Biochemist: The target is a dienelactone hydrolase domain-containing protein from Pseudogymnoascus destructans, and the binder is a 74-residue minibinder.

Target: MQRYDYVVRNLKGEGLLDSGYLAHPSFITTDEFLAITKPVSIAASEIDSIFTQKNRYDAEKILIDLKIPFQINVYGGVDHGFALRADMSVQKNLYAMEDAFKQAVTWFENWL

Starting design: DYYLVFAANKKGKFVPYLEDKEVEIEVTDDEEEEEELADEAVEEIAEKLSDKEIKLPFKKLKEVLKVVKEKRKR

This is the structural model for those sequences.
């Protein structure tokens, strides 16, 4: 079972980190999202049985209510893991992987 | 299960994390050594990403690290 404890611990008020980026995140509990106080950007895959559409909806609602800077992009047609494991000869995978990393660069340029 | 996390601070600390493997950048009181630790983390991730299935360009990691280091210099 995957844990995001280290990153989430450090994106809250007493944490040592100031900005964060998550690509096709694994499980993140409601309590973990509620604890985030620093800017966070999420690159999500449409086809994901781990970070599901419901999980994305819940995360968006929490982040809106927290009123912290955030971004959520959903890349259509790609699967969980697309930023790390994808056949780059397939156009949708290449586009999503490259854009997800551009998302990270732009995020830190603006919110770090 | 596969995921990618980047986190950073304004002092140049960069914490990349992927898969279940943790590239641990020790939080240290010695701020002079934080830059070297971030470079080592990028190199470890680049080695792991050079696997055929995780052949995300090393330059993408360097682009993120470059932004983090640029913010530190201000």
């Amino acid at each position: 079972m995957q844990r995001y404890d280290y990153v989430v611990r450090n994106l809250k008020g007493e944490g040592l980190l100031d900005s964060g980026y998550l690509a096709h995140p694994s499980f993140i509990t409601t309590d973990e999202f509620l604890a985030i106080t620093k800017p966070v950007s999420i690159a999500a895959s449409e086809i994901d049985s781990i970070f599901t559409q419901k999980n994305r909806y819940d995360a968006e609602k929490i982040l809106i209510d927290l009123k912290i800077p955030f971004q959520i992009n959903v890349y259509g047609g790609v699967d969980h893991g697309f930023a790390l494991r994808a056949d780059m000869s397939v156009q949708k995978n290449l586009y999503a992987m490259e854009d997800a990393f551009k998302q990270a660069v732009t995020w830190f340029e603006n919110w770090l | 299960d596969y995921y990618l996390v980047f986190a950073a601070n304004k002092k140049g600390k960069f914490v990349p994390y992927l898969e279940d493997k943790e590239v641990e950048i020790e939080v240290t009181d010695d701020e002079e050594e934080e830059e070297e630790l971030a470079d080592e983390a990028v190199e470890e991730i680049a080695e792991k990403l050079s696997d055929k299935e995780i052949k995300l360009p090393f330059k993408k990691l360097k682009e993120v690290l470059k932004v983090v280091k640029e913010k530190r210099k201000r």

How does the design sit?

Structural biologist: All structures and binding effects here are computed predictions, not experimental findings. The binder's first strand pairs with the target's edge strand through backbone hydrogen bonds: binder L4 with A23, F6 with Y21, and A8 with D18 and S19. Its second helix covers target M97, F101, F108 and L112, while its N-terminus lies by target H24, S26 and H80. This design is our initial reference, the best so far.

Biochemist: Trial 1 is P to V at position 57, in the second helix.

Structural biologist: It is predicted to be beneficial and becomes the reference. Proline rested against target M97, whereas valine only grazes target L84, and binder K48 gains a backbone hydrogen bond to target R85. Replacing proline restores a backbone NH, which may suit the helix.

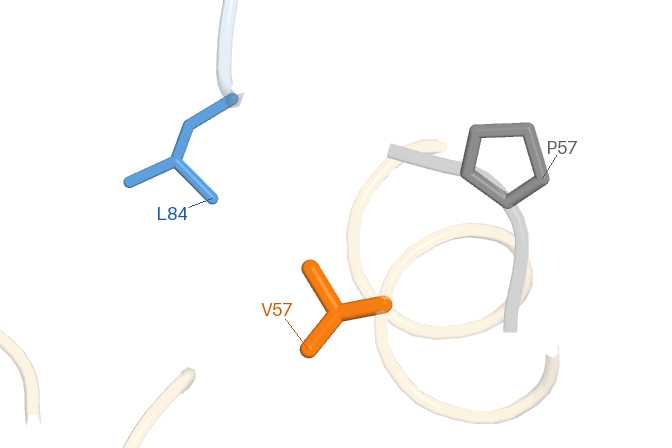
P to V at position 57 near target L84, with the old binder overlaid on the new pose: old side chain gray, new orange, target residues blue. Throughout, dashed lines are the polar contacts of just the one model drawn; the text goes by what most predictions agree on, which may be fewer bonds.

Biochemist: What about K to R at position 10, in the loop after the first strand?

Structural biologist: That comes out behind in the prediction and is dropped. Arginine keeps lysine's contacts with target D18 and L112 and adds a hydrogen bond to the L112 backbone, so the contacts don't explain the loss.

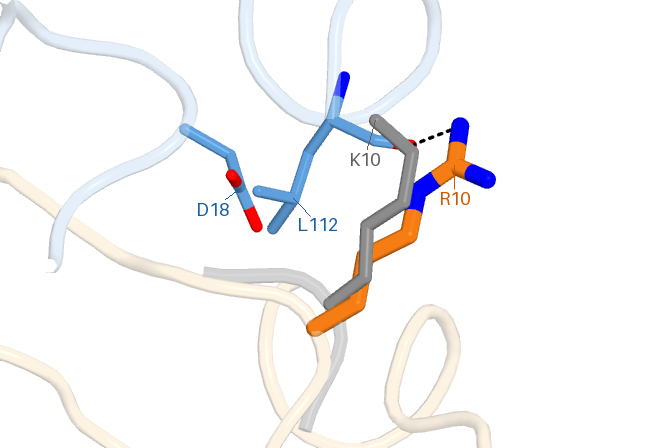
K to R at position 10, with target D18 and L112.

Biochemist: Trial 3 combines K to R at position 10 with Y to E at position 17.

Structural biologist: A predicted gain, and both carry forward. R10 now forms a salt bridge with target D18. In the second strand, tyrosine lay against target Y6 and V7, while glutamate just brushes Y6. Since R10 alone fell behind, E17 seems to make the difference, perhaps only in that pairing.

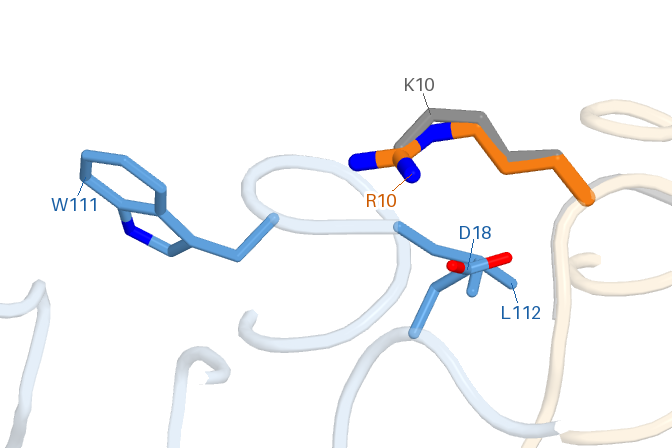
K to R at position 10, with target D18, W111 and L112.

Biochemist: Next, L to N at position 4, A to G at position 8 and K to N at position 48.

Structural biologist: The predicted loss is large, with no reliable binding arrangement, so the reference stays. Binder L4 and A8 paired with the target strand and touched target F101 and F108 respectively; K48 bonded to target R85. A polar asparagine and a flexible glycine could undermine that strand, but no mutation is isolated.

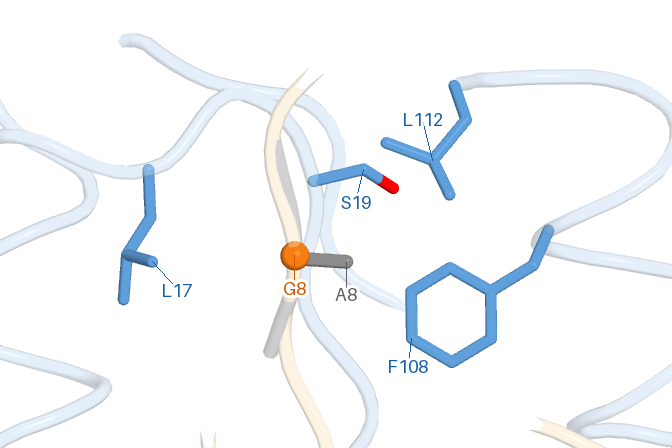
A to G at position 8, with target L17, S19, F108 and L112.

Biochemist: And F to L at position 6, A to G at position 7 and K to L at position 60?

Structural biologist: Together they come out ahead in the prediction, giving a new reference. L6 keeps the strand pairing and its contacts with target Y21 and F108, but gives up F101 and A104. G7, like alanine, makes only glancing contact. L60 loses lysine's salt bridge to target E98 but stays on F101, an aromatic ring that plausibly prefers a nonpolar neighbor. The credit is shared.

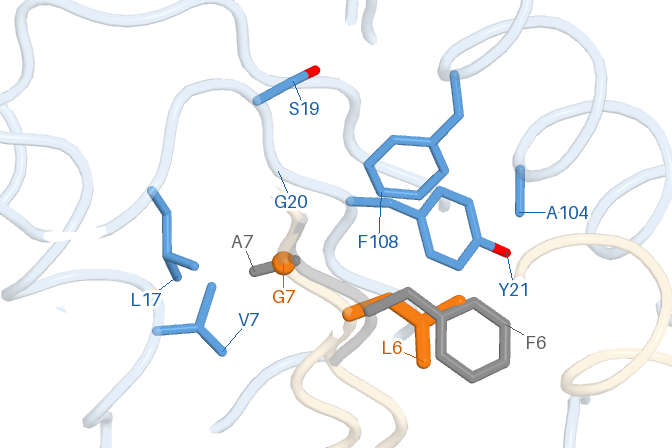
F to L at position 6 and A to G at position 7, with target G20, Y21, A104 and F108.

Biochemist: Trial 6 is E to Q at position 53, in the second helix.

Structural biologist: It is predicted to be deleterious and is set aside. Glutamate formed a salt bridge with target R85; uncharged glutamine hydrogen-bonds to the target L84 backbone instead. That suggests R85 favors an acidic partner.

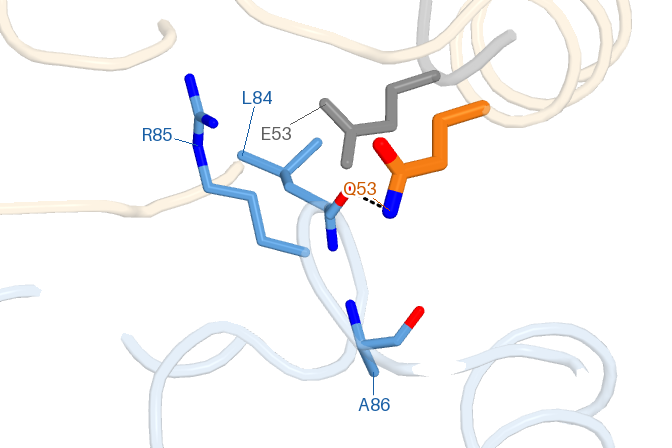
E to Q at position 53, with target L84, R85 and A86.

Biochemist: How about Y to F at position 2, A to R at position 8 and V to M at position 64?

Structural biologist: They fall far behind in the prediction, which cannot place the binder with confidence, and none is kept. Y2 hydrogen-bonded to target R85, and phenylalanine lacks its hydroxyl. A8 and V64 both sat against target F108, where longer side chains may crowd each other. Any of these could be responsible.

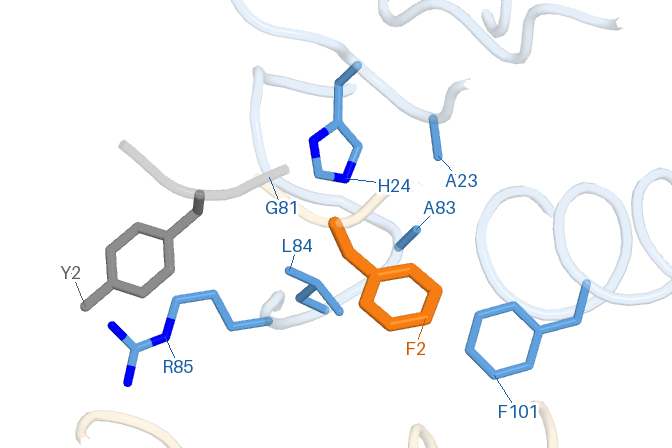
Y to F at position 2, overlaid on the earlier pose, with target H24, L84 and R85.

Biochemist: Trial 8 has E to L at position 17 and V to H at position 67.

Structural biologist: A large predicted loss, with the pose uncertain, so we keep the reference. There, E17 hydrogen-bonds to the backbone of target D5, Y6 and V7, which leucine's side chain cannot do. V67 touches target F108 and E109, where histidine would be bulkier and more polar. The effects can't be separated.

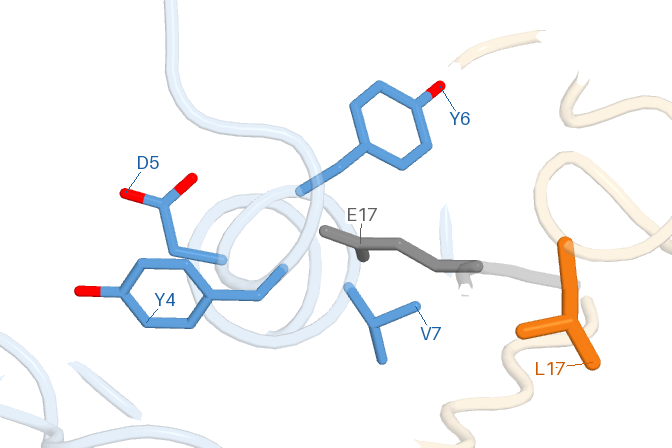
E to L at position 17, with target D5, Y6 and V7.

Biochemist: Then L to I at position 49, in a loop?

Structural biologist: The prediction puts it behind, so leucine stays. Leucine had no stable target contact, and isoleucine only skims target L84 and R85. The contacts offer no clear reason.

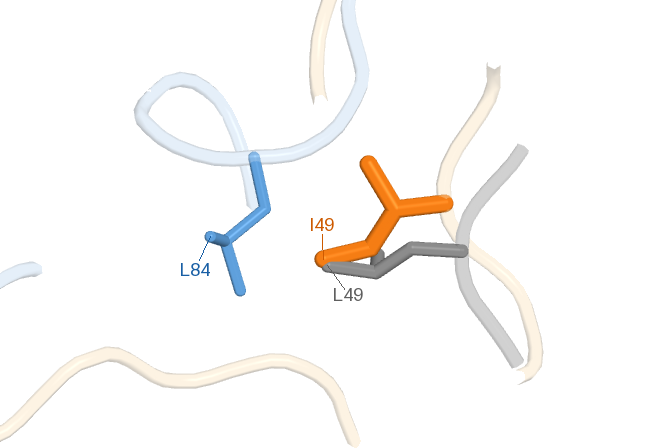
L to I at position 49, with target L84.

Biochemist: Trial 10 brings L to K at position 4, L to V at position 60 and K to Q at position 71.

Structural biologist: This set is predicted to be strongly deleterious, yields no dependable pose, and is discarded. L4 touched target L84, L60 touched target F101, and K71 hydrogen-bonded to the target E109 backbone. A charge at the nonpolar position 4 is one suspect, but shortening the other side chains may matter too.

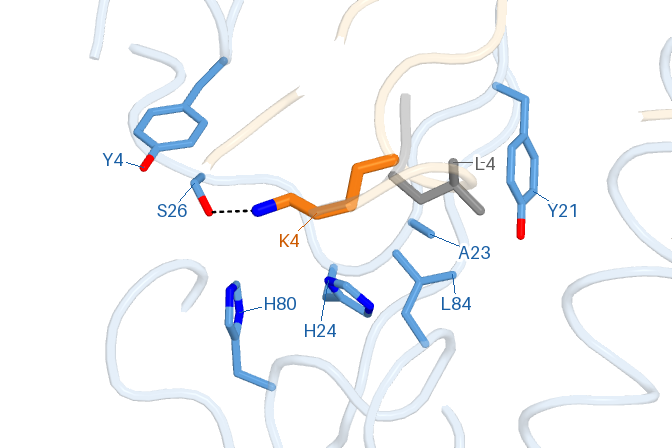
L to K at position 4, with target Y21, A23 and L84.

Biochemist: What does Y to L at position 3 do?

Structural biologist: It is predicted to be neutral, leaving the reference unchanged. Leucine lies against target P25 and S26 as tyrosine did, so this loop position seems not to need a ring.

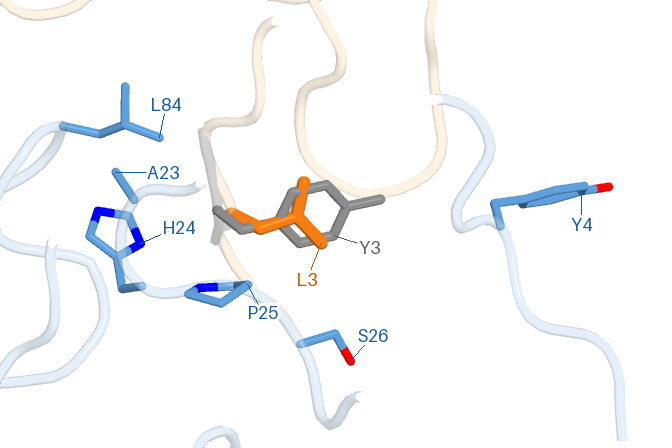
Y to L at position 3, with target P25 and S26.

Biochemist: And E to M at position 34, in the first helix?

Structural biologist: A predicted gain, which we carry forward. Neither residue has a lasting target contact. Elsewhere, binder Y2 picks up target L84 and binder K59 picks up F101, but the contacts give no direct explanation.

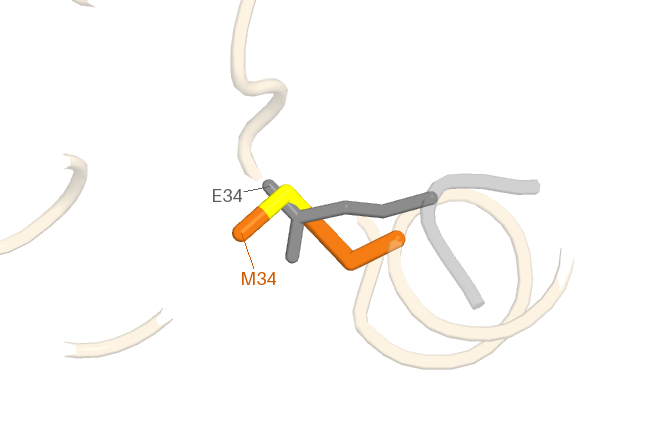
E to M at position 34, with no target residue close enough to draw.

Biochemist: Trial 13 is V to E at position 5, in the first strand.

Structural biologist: The prediction shows little change, so valine stays. Glutamate retains the contacts with target V7 and L22, probably through its methylene groups. It also approaches the like-charged target D5, without an evident net penalty.

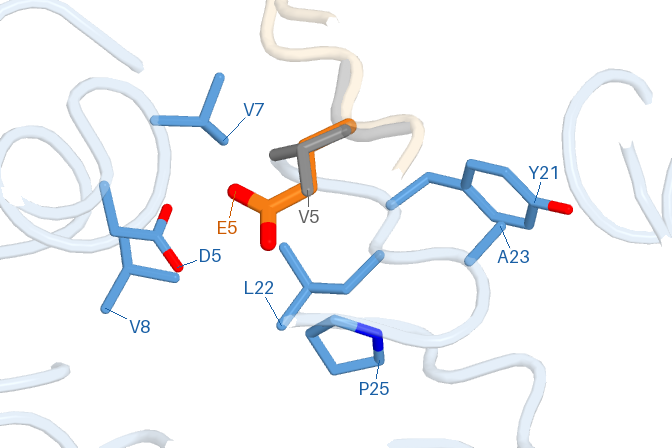
V to E at position 5, with target D5, V7 and L22.

Biochemist: Now K to Q at position 13, E to D at position 19 and E to H at position 53.

Structural biologist: These come out ahead in the prediction and form the new reference. Positions 13 and 19 had no persistent target contact; now Q13 grazes target L16 and D19 forms a salt bridge with target R85. H53 gives up its position's bridge to R85, but hydrogen-bonds to the backbone of target L84 and A86 and nestles against M88 and M97. D19 may free position 53 for that job, though neither is tested alone.

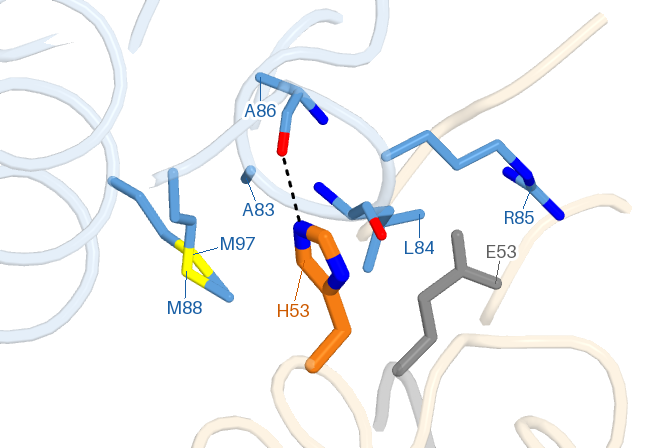
E to H at position 53, with target L84, R85, A86, M88 and M97.

Biochemist: What of V to E at position 5, E to V at position 22 and H to Q at position 53?

Structural biologist: Predicted neutral overall, and not adopted. E5 still touches target V7 and L22, and V22 touches target Y6 as glutamate did. Q53 keeps histidine's backbone hydrogen bonds but loses target R85 and M97. Glutamine may be tolerable here because binder D19 now supplies the acid for R85.

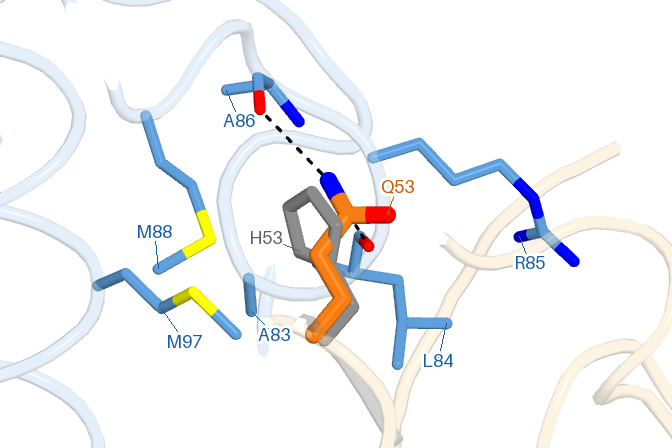
H to Q at position 53, with target L84, R85, A86, M88 and M97.

Biochemist: Trial 16 is V to T at position 15 and E to Q at position 24.

Structural biologist: It finishes level with the reference in the prediction, so neither is kept. Threonine, shaped like valine, preserves contact with target Y6 and V7. Q24 still touches target Y6 but loses glutamate's hydrogen bond, apparently at little cost.

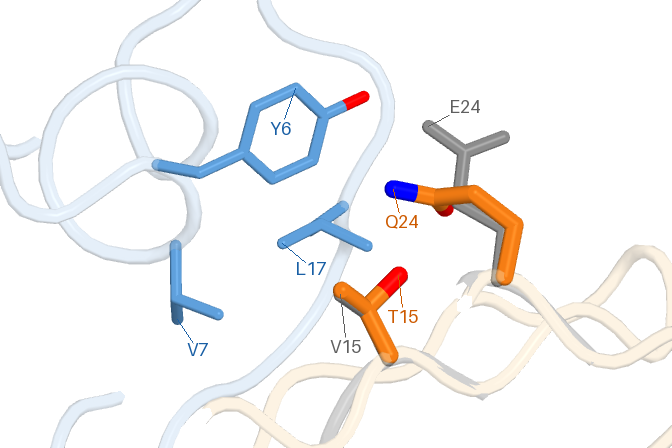
V to T at position 15 and E to Q at position 24, with target Y6, V7 and L17.

Biochemist: And L to M at position 4 with V to E at position 5?

Structural biologist: That is a predicted loss, so the reference holds. M4 keeps leucine's contacts with target L84 and F101 and adds Y21, and E5 keeps valine's, while binder D1 loses its packing against target S26 and I50. With E5 looking neutral elsewhere, methionine is the likelier cause, perhaps fitting less well despite its reach.

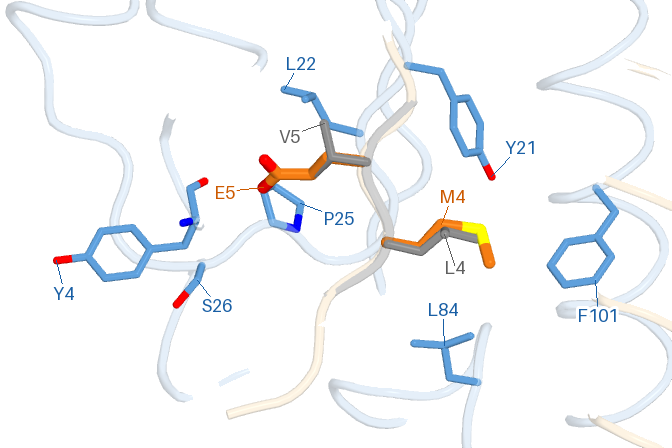
L to M at position 4 and V to E at position 5, with target Y21, L22, L84 and F101.

Biochemist: Trial 18 pairs V to E at position 5 with K to E at position 55.

Structural biologist: The pair is predicted to be neutral and is not retained. E5 again touches target V7 and L22 near D5. Position 55, in the second helix, makes no sustained target contact with either charge, which may explain its tolerance.

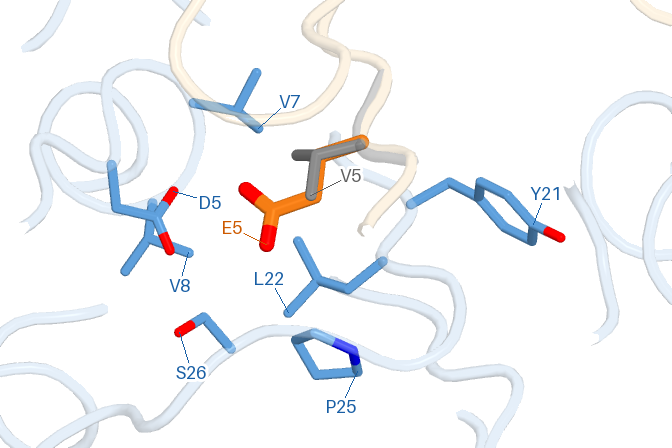
V to E at position 5, with target D5, V7 and L22.

Biochemist: Which design is best overall?

Structural biologist: The one from trial 14, far ahead of the start in the prediction and with a confidently modelled interface. It carries L6, G7, R10, Q13, E17, D19, M34, H53, V57 and L60.

Final design: DYYLVLGANRKGQFVPELDDKEVEIEVTDDEEEMEELADEAVEEIAEKLSDKHIKLVFKLLKEVLKVVKEKRKR

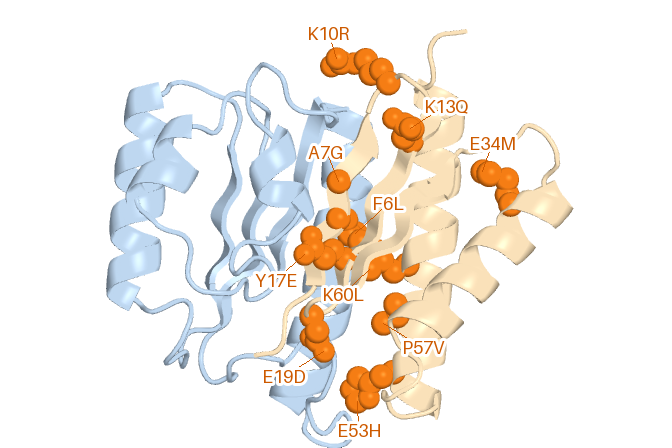
The final complex, with the target pale blue, the binder pale orange and side chains that differ from the start as orange spheres.

Biochemist: So what does this target want from a binder?

Structural biologist: The predictions favor a strand paired with the target's edge through binder positions 4, 6 and 8, with leucines at 4 and 6 and a small alanine at 8. Alongside it, nonpolar helix residues at 56, 57, 60, 64, 67 and 68 cover target M97, F101, F108 and L112.

Around the rim, they favor E17 bonding to the target backbone near Y6, an acid beside target R85, and histidine or glutamine at 53 once D19 provides that acid. Binder positions 3, 5 and 55 look tolerant.

They disfavor leaving R85 without an acidic partner, isoleucine at 49 and probably methionine at 4. Polar residues at 4, replacing A8 and replacing E17 with leucine also look risky, though those warnings come only from combined mutations.